Target, a thiamine-binding protein domain-containing protein from Actinomycetota: MPSYRVRMVIGLVHAGVDPADVLPQAVAAGRARTAVESGQVDLVRGLPCVTVRFEAADDLEAARVGRAVVERVDELAVVETSRITRRTGNRWSPMRA

Starting binder, a nanobody: QVQLQESGGGLVQAGGSLRLSCAASERTFNSEILGWFRQGPGKEREFAAAILLLAPIAYYADSVKGRFTISRDNDKNTVYLQMNSLKPDDTAVYYCAARRYFRPGDVTEPDDYDYWGQGTQVTVSS

Predicted starting complex, target first:
Amino acid sequence: MPSYRVRMVIGLVHAGVDPADVLPQAVAAGRARTAVESGQVDLVRGLPCVTVRFEAADDLEAARVGRAVVERVDELAVVETSRITRRTGNRWSPMRA
Amino acid sequence: QVQLQESGGGLVQAGGSLRLSCAASERTFNSEILGWFRQGPGKEREFAAAILLLAPIAYYADSVKGRFTISRDNDKNTVYLQMNSLKPDDTAVYYCAARRYFRPGDVTEPDDYDYWGQGTQVTVSS
Repeated sequence: MPSYRVRMVIGLVHAGVDPADVLPQAVAAGRARTAVESGQVDLVRGLPCVTVRFEAADDLEAARVGRAVVERVDELAVVETSRITRRTGNRWSPMRA
Repeated sequence: QVQLQESGGGLVQAGGSLRLSCAASERTFNSEILGWFRQGPGKEREFAAAILLLAPIAYYADSVKGRFTISRDNDKNTVYLQMNSLKPDDTAVYYCAARRYFRPGDVTEPDDYDYWGQGTQVTVSS
């Protein structure tokens, strides 16, 4: 199965939410739908990014999984931007909308 | 608004250890980064370590890698800097700093931090 990732730039965490819960909940939302390969948090150009890597049969399924993950995270924190990419060899390429 | 209070500084012999604490006045949230900076005699303030509170990922200056460990207390708004194998060159005032809003920048840059503690003196003797 092709590998995809959804990357979300995180803004303010909502009141009453522990920042450490954001990644586990993002992973759980992905796992409700498909195999999640990994989840991580890092800084990209100084911005905190939550990334969930998952398998999907095609770009349409990947968009559905990615939307579900983003919607769950948005309940916990402001999602400033999000992007889904597909693994092609050693690279991550934009999906065709 | 975050208020920061450092503790745990003191005098220690070379090769020894200290643990610094930084207590935050409010609950930790909102994608904050907490960092430790230090200022030795006659030097500019320099980066030592930082932790990303979304998931505890640590960043270290090359001069402290392998000797210092930054961590967060899961039950409290407290961040620790465990300093092992201390050297006289580690002598400095150590400052805790917080960055509340994420923006393009560098975790090592003091100007990107919004709130600062008063500092705690660490002195490492021969």

The site combines target strand residues I10, L12, V41, L43, L47 and P48, helical P19 and V22, and neighbouring loops. Initially, binder CDR2 covers its hydrophobic side chains, CDR1 and CDR3 add contacts, and framework R72 forms a salt bridge with target D18.

Every structure and outcome here is computed, not measured in an assay. Numbering is sequential, not by antibody convention. Each design mutates the best binder so far, the incumbent, and is compared with it.

## Design 1

What verdict describes the predicted binding consequence of E to L at position 32?

Improvement, and a large one. In CDR1, E32 has no steady contact, whereas L32 packs against target I10 and G11, suggesting that this nonpolar patch prefers hydrocarbon to charge. Binder N30 shifts its hydrogen bonding from target V13 to H14 and V17. This design becomes the incumbent.

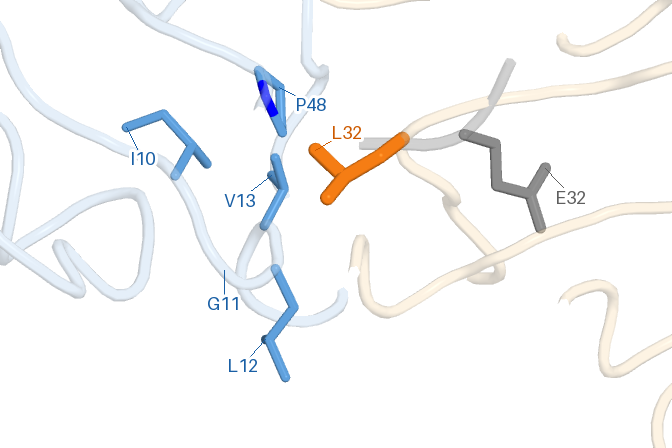
E to L at position 32, old side chain gray and new orange, with target I10 and G11 in blue. These views use one predicted model apiece and draw its polar contacts as dashes; the discussion ignores those that don't recur across predictions.

## Design 2

Do L to W at position 53 and Y to F at position 101 make a weaker or stronger predicted partner?

Much weaker, it appears, and no reliable pose emerges. In the incumbent, CDR2's L53 rests on target P19, while CDR3's Y101 lacks steady contact. Tryptophan may be too bulky, but neither mutation is isolated. Both are dropped.

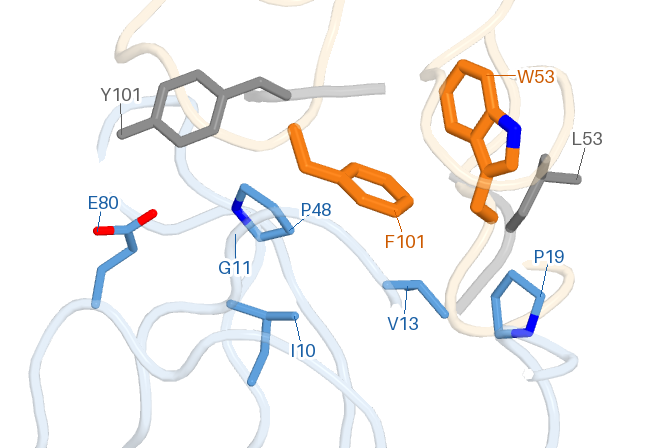
L to W at position 53 and Y to F at position 101, with target P19 and P48.

## Design 3

Are Y to R at position 101 and P to G at position 104 harmful or helpful to the modelled complex?

Very harmful, leaving the binder's placement uncertain. Glycine removes the ring that lay against target L47 and may loosen CDR3, while arginine adds charge where there was no steady contact. The incumbent stays.

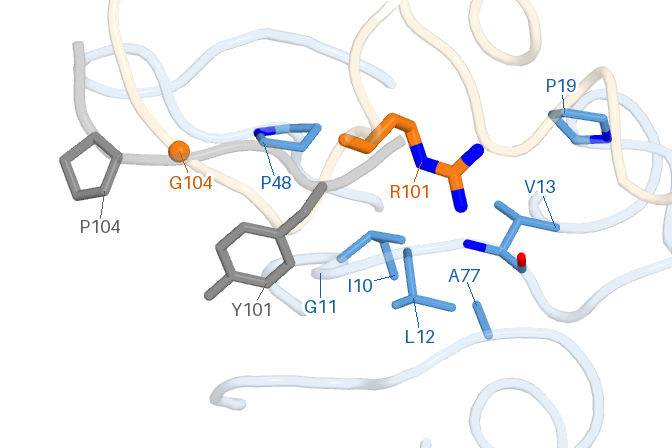
Y to R at position 101 and P to G at position 104, overlaid on the earlier pose with target I10 and P48.

## Design 4

Which way does predicted binding move with T to Y at position 28 and L to Q at position 32?

Downward. Binder position 28 trades a backbone hydrogen bond with target G16 for packing on V17. Q32 hydrogen-bonds to target G11's backbone and touches P48 but leaves I10, perhaps a poor exchange. Binder N30 also loses its bonds to target H14 and V17. Neither mutation is kept.

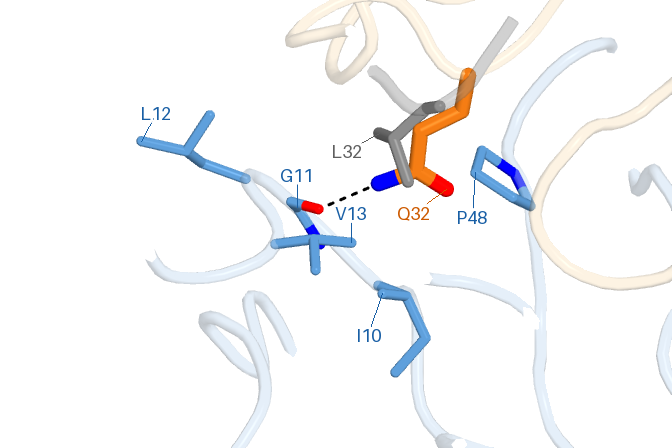
L to Q at position 32, with target I10, G11 and P48.

## Design 5

What is the predicted effect on binding of F to S at position 29 and Y to R at position 101?

Improvement. Neither position steadily touches the target before or after, so direct contacts do not explain it. Nearby, binder N30 bonds to target V13 again, L32 reaches target P19, and I33 reaches target P48, suggesting CDR1 resettles. Both mutations carry forward.

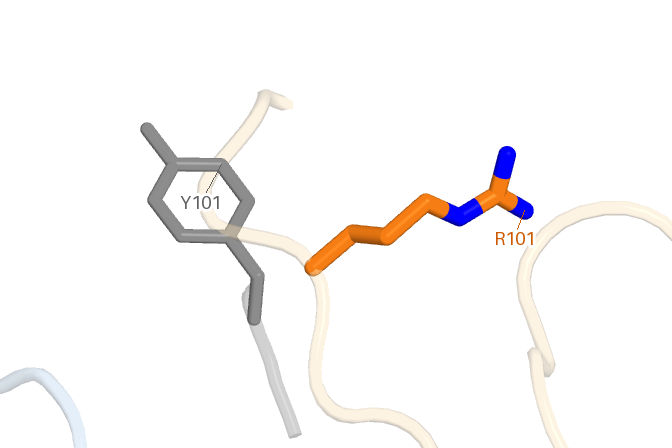
Y to R at position 101, the old binder overlaid on the new pose, with no target residue close enough to draw.

## Design 6

Is the variant with A to R at position 55 a weaker or stronger predicted partner?

Far weaker, it seems, with no dependable pose. CDR2's small A55 fits against target V41, a hydrophobic contact that probably cannot accommodate a long, charged side chain. Alanine stays.

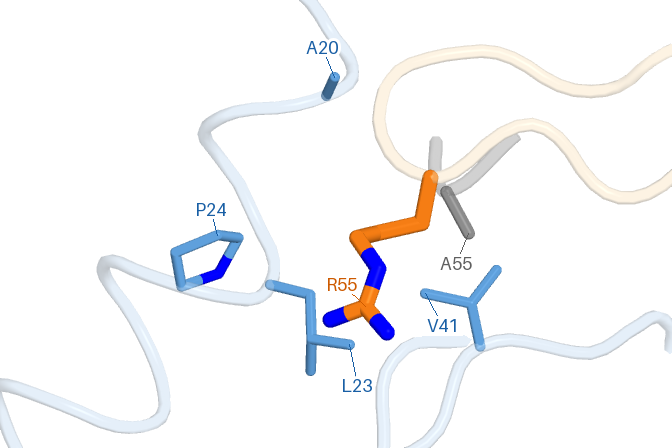
A to R at position 55, overlaid on the earlier pose with target A20, L23 and V41.

## Design 7

Do L to F at position 32 and L to K at position 54 harm or help the modelled complex?

They harm it greatly, and the pose becomes unreliable. Binder L32 had touched target I10, P19 and P48, while L54 nestled among target I10, P19, V22 and V41. Burying lysine's charge there is a likely cost, though phenylalanine may also crowd. Both leucines remain.

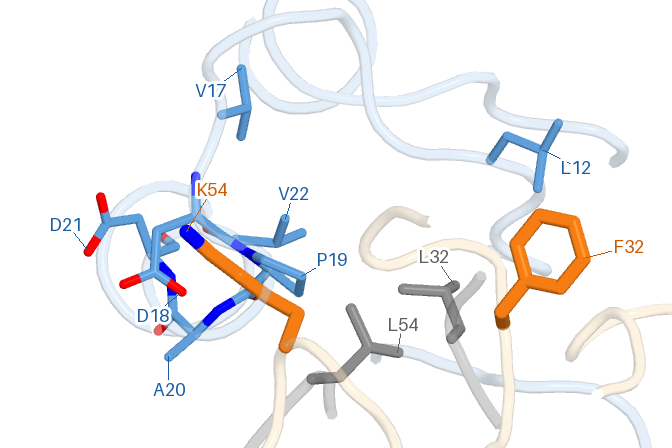
L to F at position 32 and L to K at position 54, overlaid on the earlier pose with target P19 and V22.

## Design 8

In which direction do L to P at position 52 and F to Y at position 102 shift predicted binding?

Sharply downward, without a credible pose. Binder L52 had covered target V41, D42, L43 and P48, and F102 had met target V9, L47 and E80. Proline may distort CDR2, or tyrosine's hydroxyl may fit poorly. The incumbent stands.

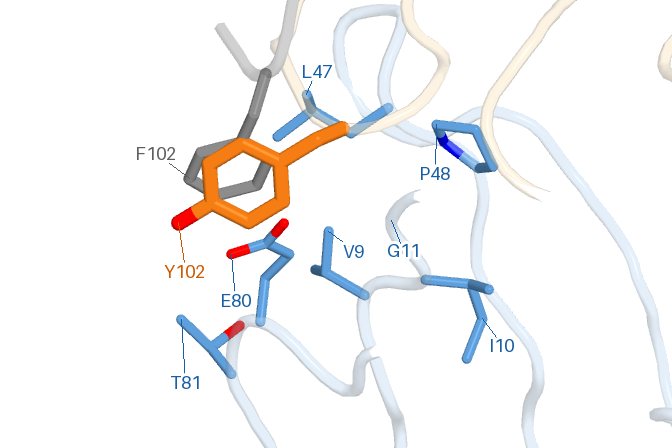
F to Y at position 102, overlaid on the earlier pose with target V9, L47 and E80.

## Design 9

Which word sums up predicted binding after S to P at position 31 and P to G at position 104?

Decline. Binder position 31 shifts from grazing target L12 to grazing P19, and position 104 only brushes the target around R45 and L47. Proline may reshape CDR1, since binder N30 loses its bond to target V13, though it gains one to V17, and L32 leaves target P19. The pair is discarded.

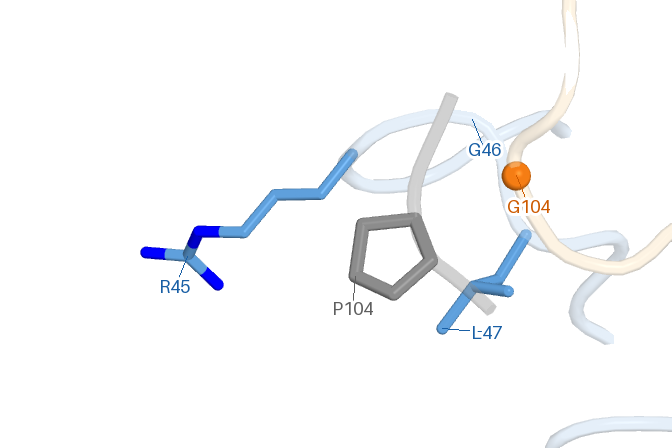
P to G at position 104, with target R45, G46 and L47.

## Design 10

With L to V at position 52 and L to P at position 53, is the predicted partner weaker or stronger?

Much weaker, apparently, with no trustworthy placement. Shorter valine may fail to span leucine's contacts around target L43, while proline constrains the backbone beside target P19. Both are rejected.

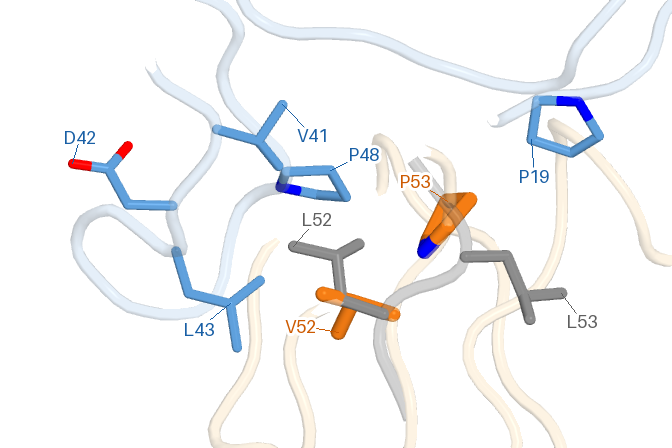
L to V at position 52 and L to P at position 53, overlaid on the earlier pose with target P19 and L43.

## Design 11

Are F to M at position 102 and P to G at position 104 predicted to harm or help the complex?

They help. Binder position 102 moves from target V9, L47 and E80 to L43, G46 and P48, while G104 forms a backbone hydrogen bond with target G46. Binder R101 gains packing on target L12 and a salt bridge with E80, although L32 leaves target I10 and P19. Glycine also appeared in two losing designs, so any benefit probably depends on context, perhaps flexible methionine. This becomes the incumbent.

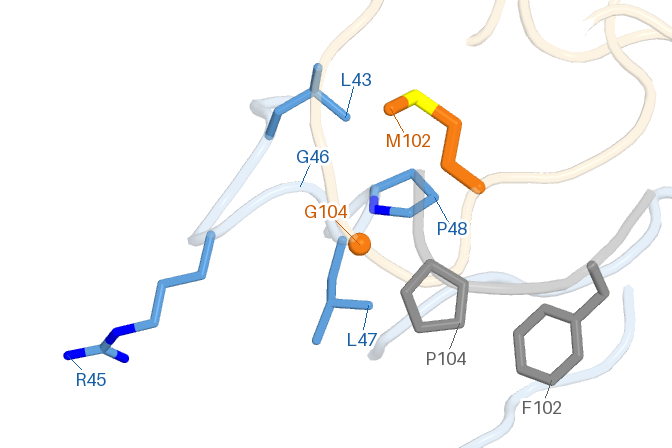
F to M at position 102 and P to G at position 104, the old binder overlaid on the new pose with target L43, G46 and P48.

## Design 12

Where does predicted binding head with N to W at position 30 and Y to S at position 59?

Steeply downward. Binder N30's hydrogen bond to target V13 gives way to glancing tryptophan contacts, and serine loses Y59's packing on target L43. A salt bridge between binder K76 and target D18 also disappears. Either mutation could be responsible, and neither is kept.

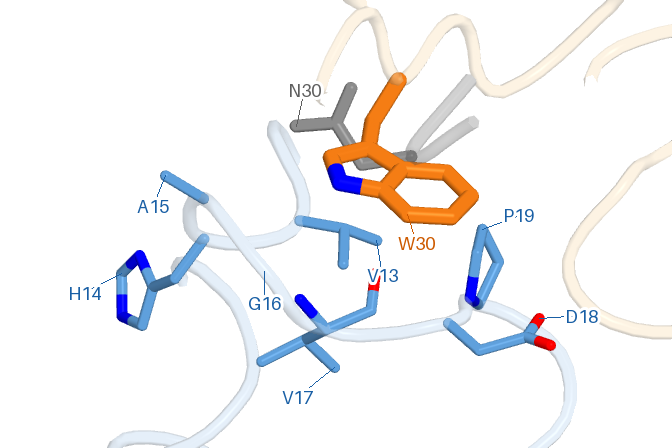
N to W at position 30, with target V13 and P19.

## Design 13

What verdict captures the predicted binding effect of N to V at position 30?

Decline, and a large one. Binder V30 bonds to target V13 through its backbone and touches P19, but lacks asparagine's side-chain amide. Binder R101 also loses target L12 and E80, suggesting the amide helps position the wider interface. Asparagine stays.

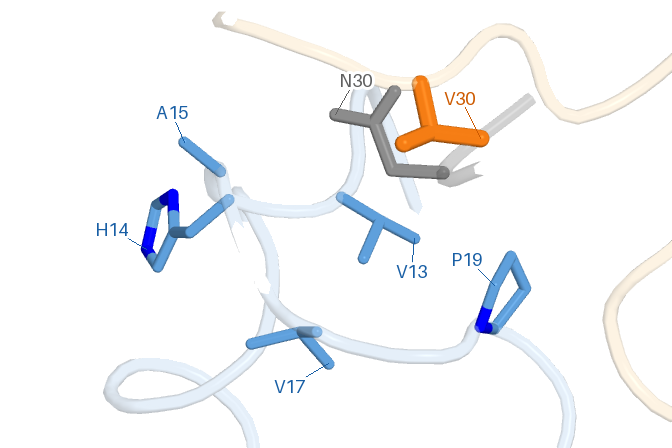
N to V at position 30, with target V13 and P19.

## Design 14

Do R to I at position 99 and T to S at position 108 yield a weaker or stronger predicted partner?

Stronger, it appears. Neither CDR3 position has steady target contact, before or after. Binder R101 adds target G11, while M102 and G104 lose target G46, so the contacts offer no clear explanation. Both mutations join the incumbent.

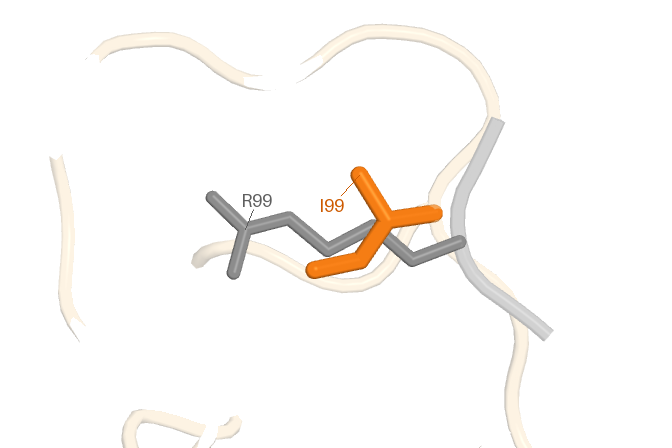
R to I at position 99, with no target residue close enough to draw.

## Design 15

Are L to Y at position 32 and M to F at position 102 harmful or helpful to the modelled complex?

Very harmful, despite new contacts. Binder L32 now only skims the target, whereas Y32 hydrogen-bonds to the target's I10 and G11 backbone and packs against V13, P19 and P48. F102 keeps methionine's partners and adds target G46. Binder L53 loses target P19, so the rings may displace CDR2. The incumbent holds.

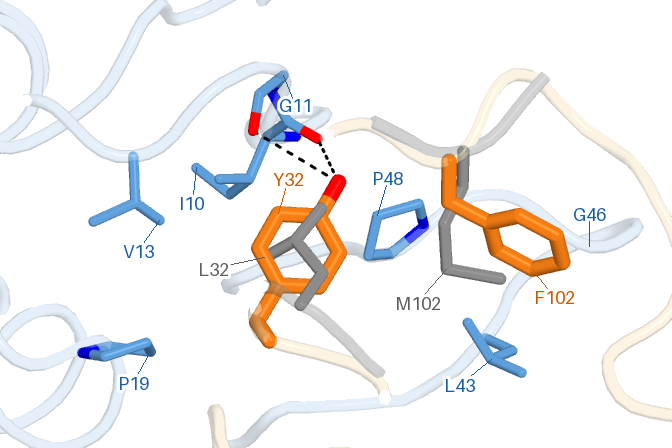
L to Y at position 32 and M to F at position 102, with target I10, G11, L43 and P48.

## Design 16

Which way do N to Y at position 30 and L to F at position 53 move predicted binding?

Downward. Binder Y30 lies against target V17, D18 and P19 but forfeits the hydrogen bond to V13, while F53 retains leucine's contact with target P19. The lost amide is a plausible cause, as in design 13. Both are dropped.

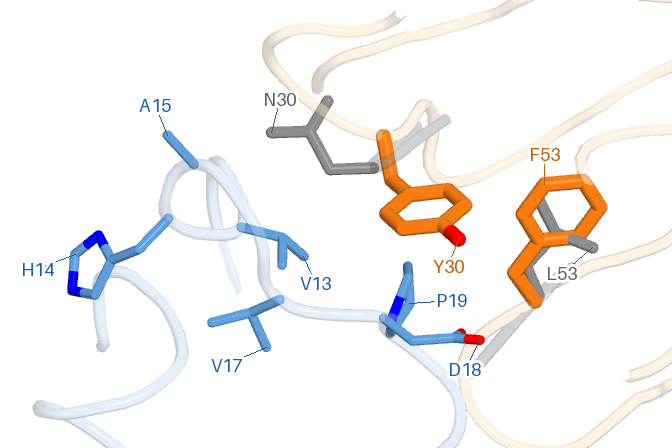
N to Y at position 30 and L to F at position 53, with target V13, V17 and P19.

## What the target wants

Design 14 is best overall, with a confidently modelled interface and far better predicted binding than the start.

Its sequence: QVQLQESGGGLVQAGGSLRLSCAASERTSNSLILGWFRQGPGKEREFAAAILLLAPIAYYADSVKGRFTISRDNDKNTVYLQMNSLKPDDTAVYYCAAIRRMRGGDVSEPDDYDYWGQGTQVTVSS

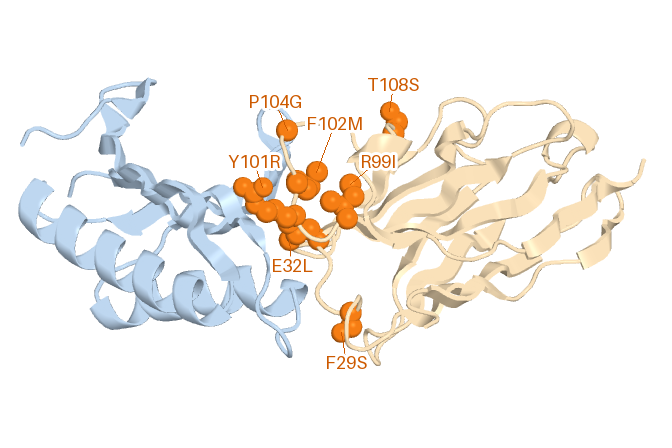
The final complex, target pale blue and binder pale orange, with side chains that differ from the start as orange spheres.

The predictions favor a hydrophobic CDR2: binder L54 among target I10, P19, V22 and V41, L53 on target P19, small A55 and I57 on target V41, and L52 and Y59 on target L43. In CDR3, they favor flexible, nonpolar M102 against target L43 and P48, with R100 and R101 lying along target L12.

Polar anchors complete the favored interface: binder N30's amide at target V13's backbone, and binder R72 and R101 paired with target D18 and E80. Leucine is preferred at binder position 32, although its final contacts are light.

The predictions disfavor replacing binder N30 or placing arginine at 55. With less certainty, because the mutations came in pairs, they also disfavor lysine at 54, proline at 31, 52 or 53, and aromatic rings at 32 or 53.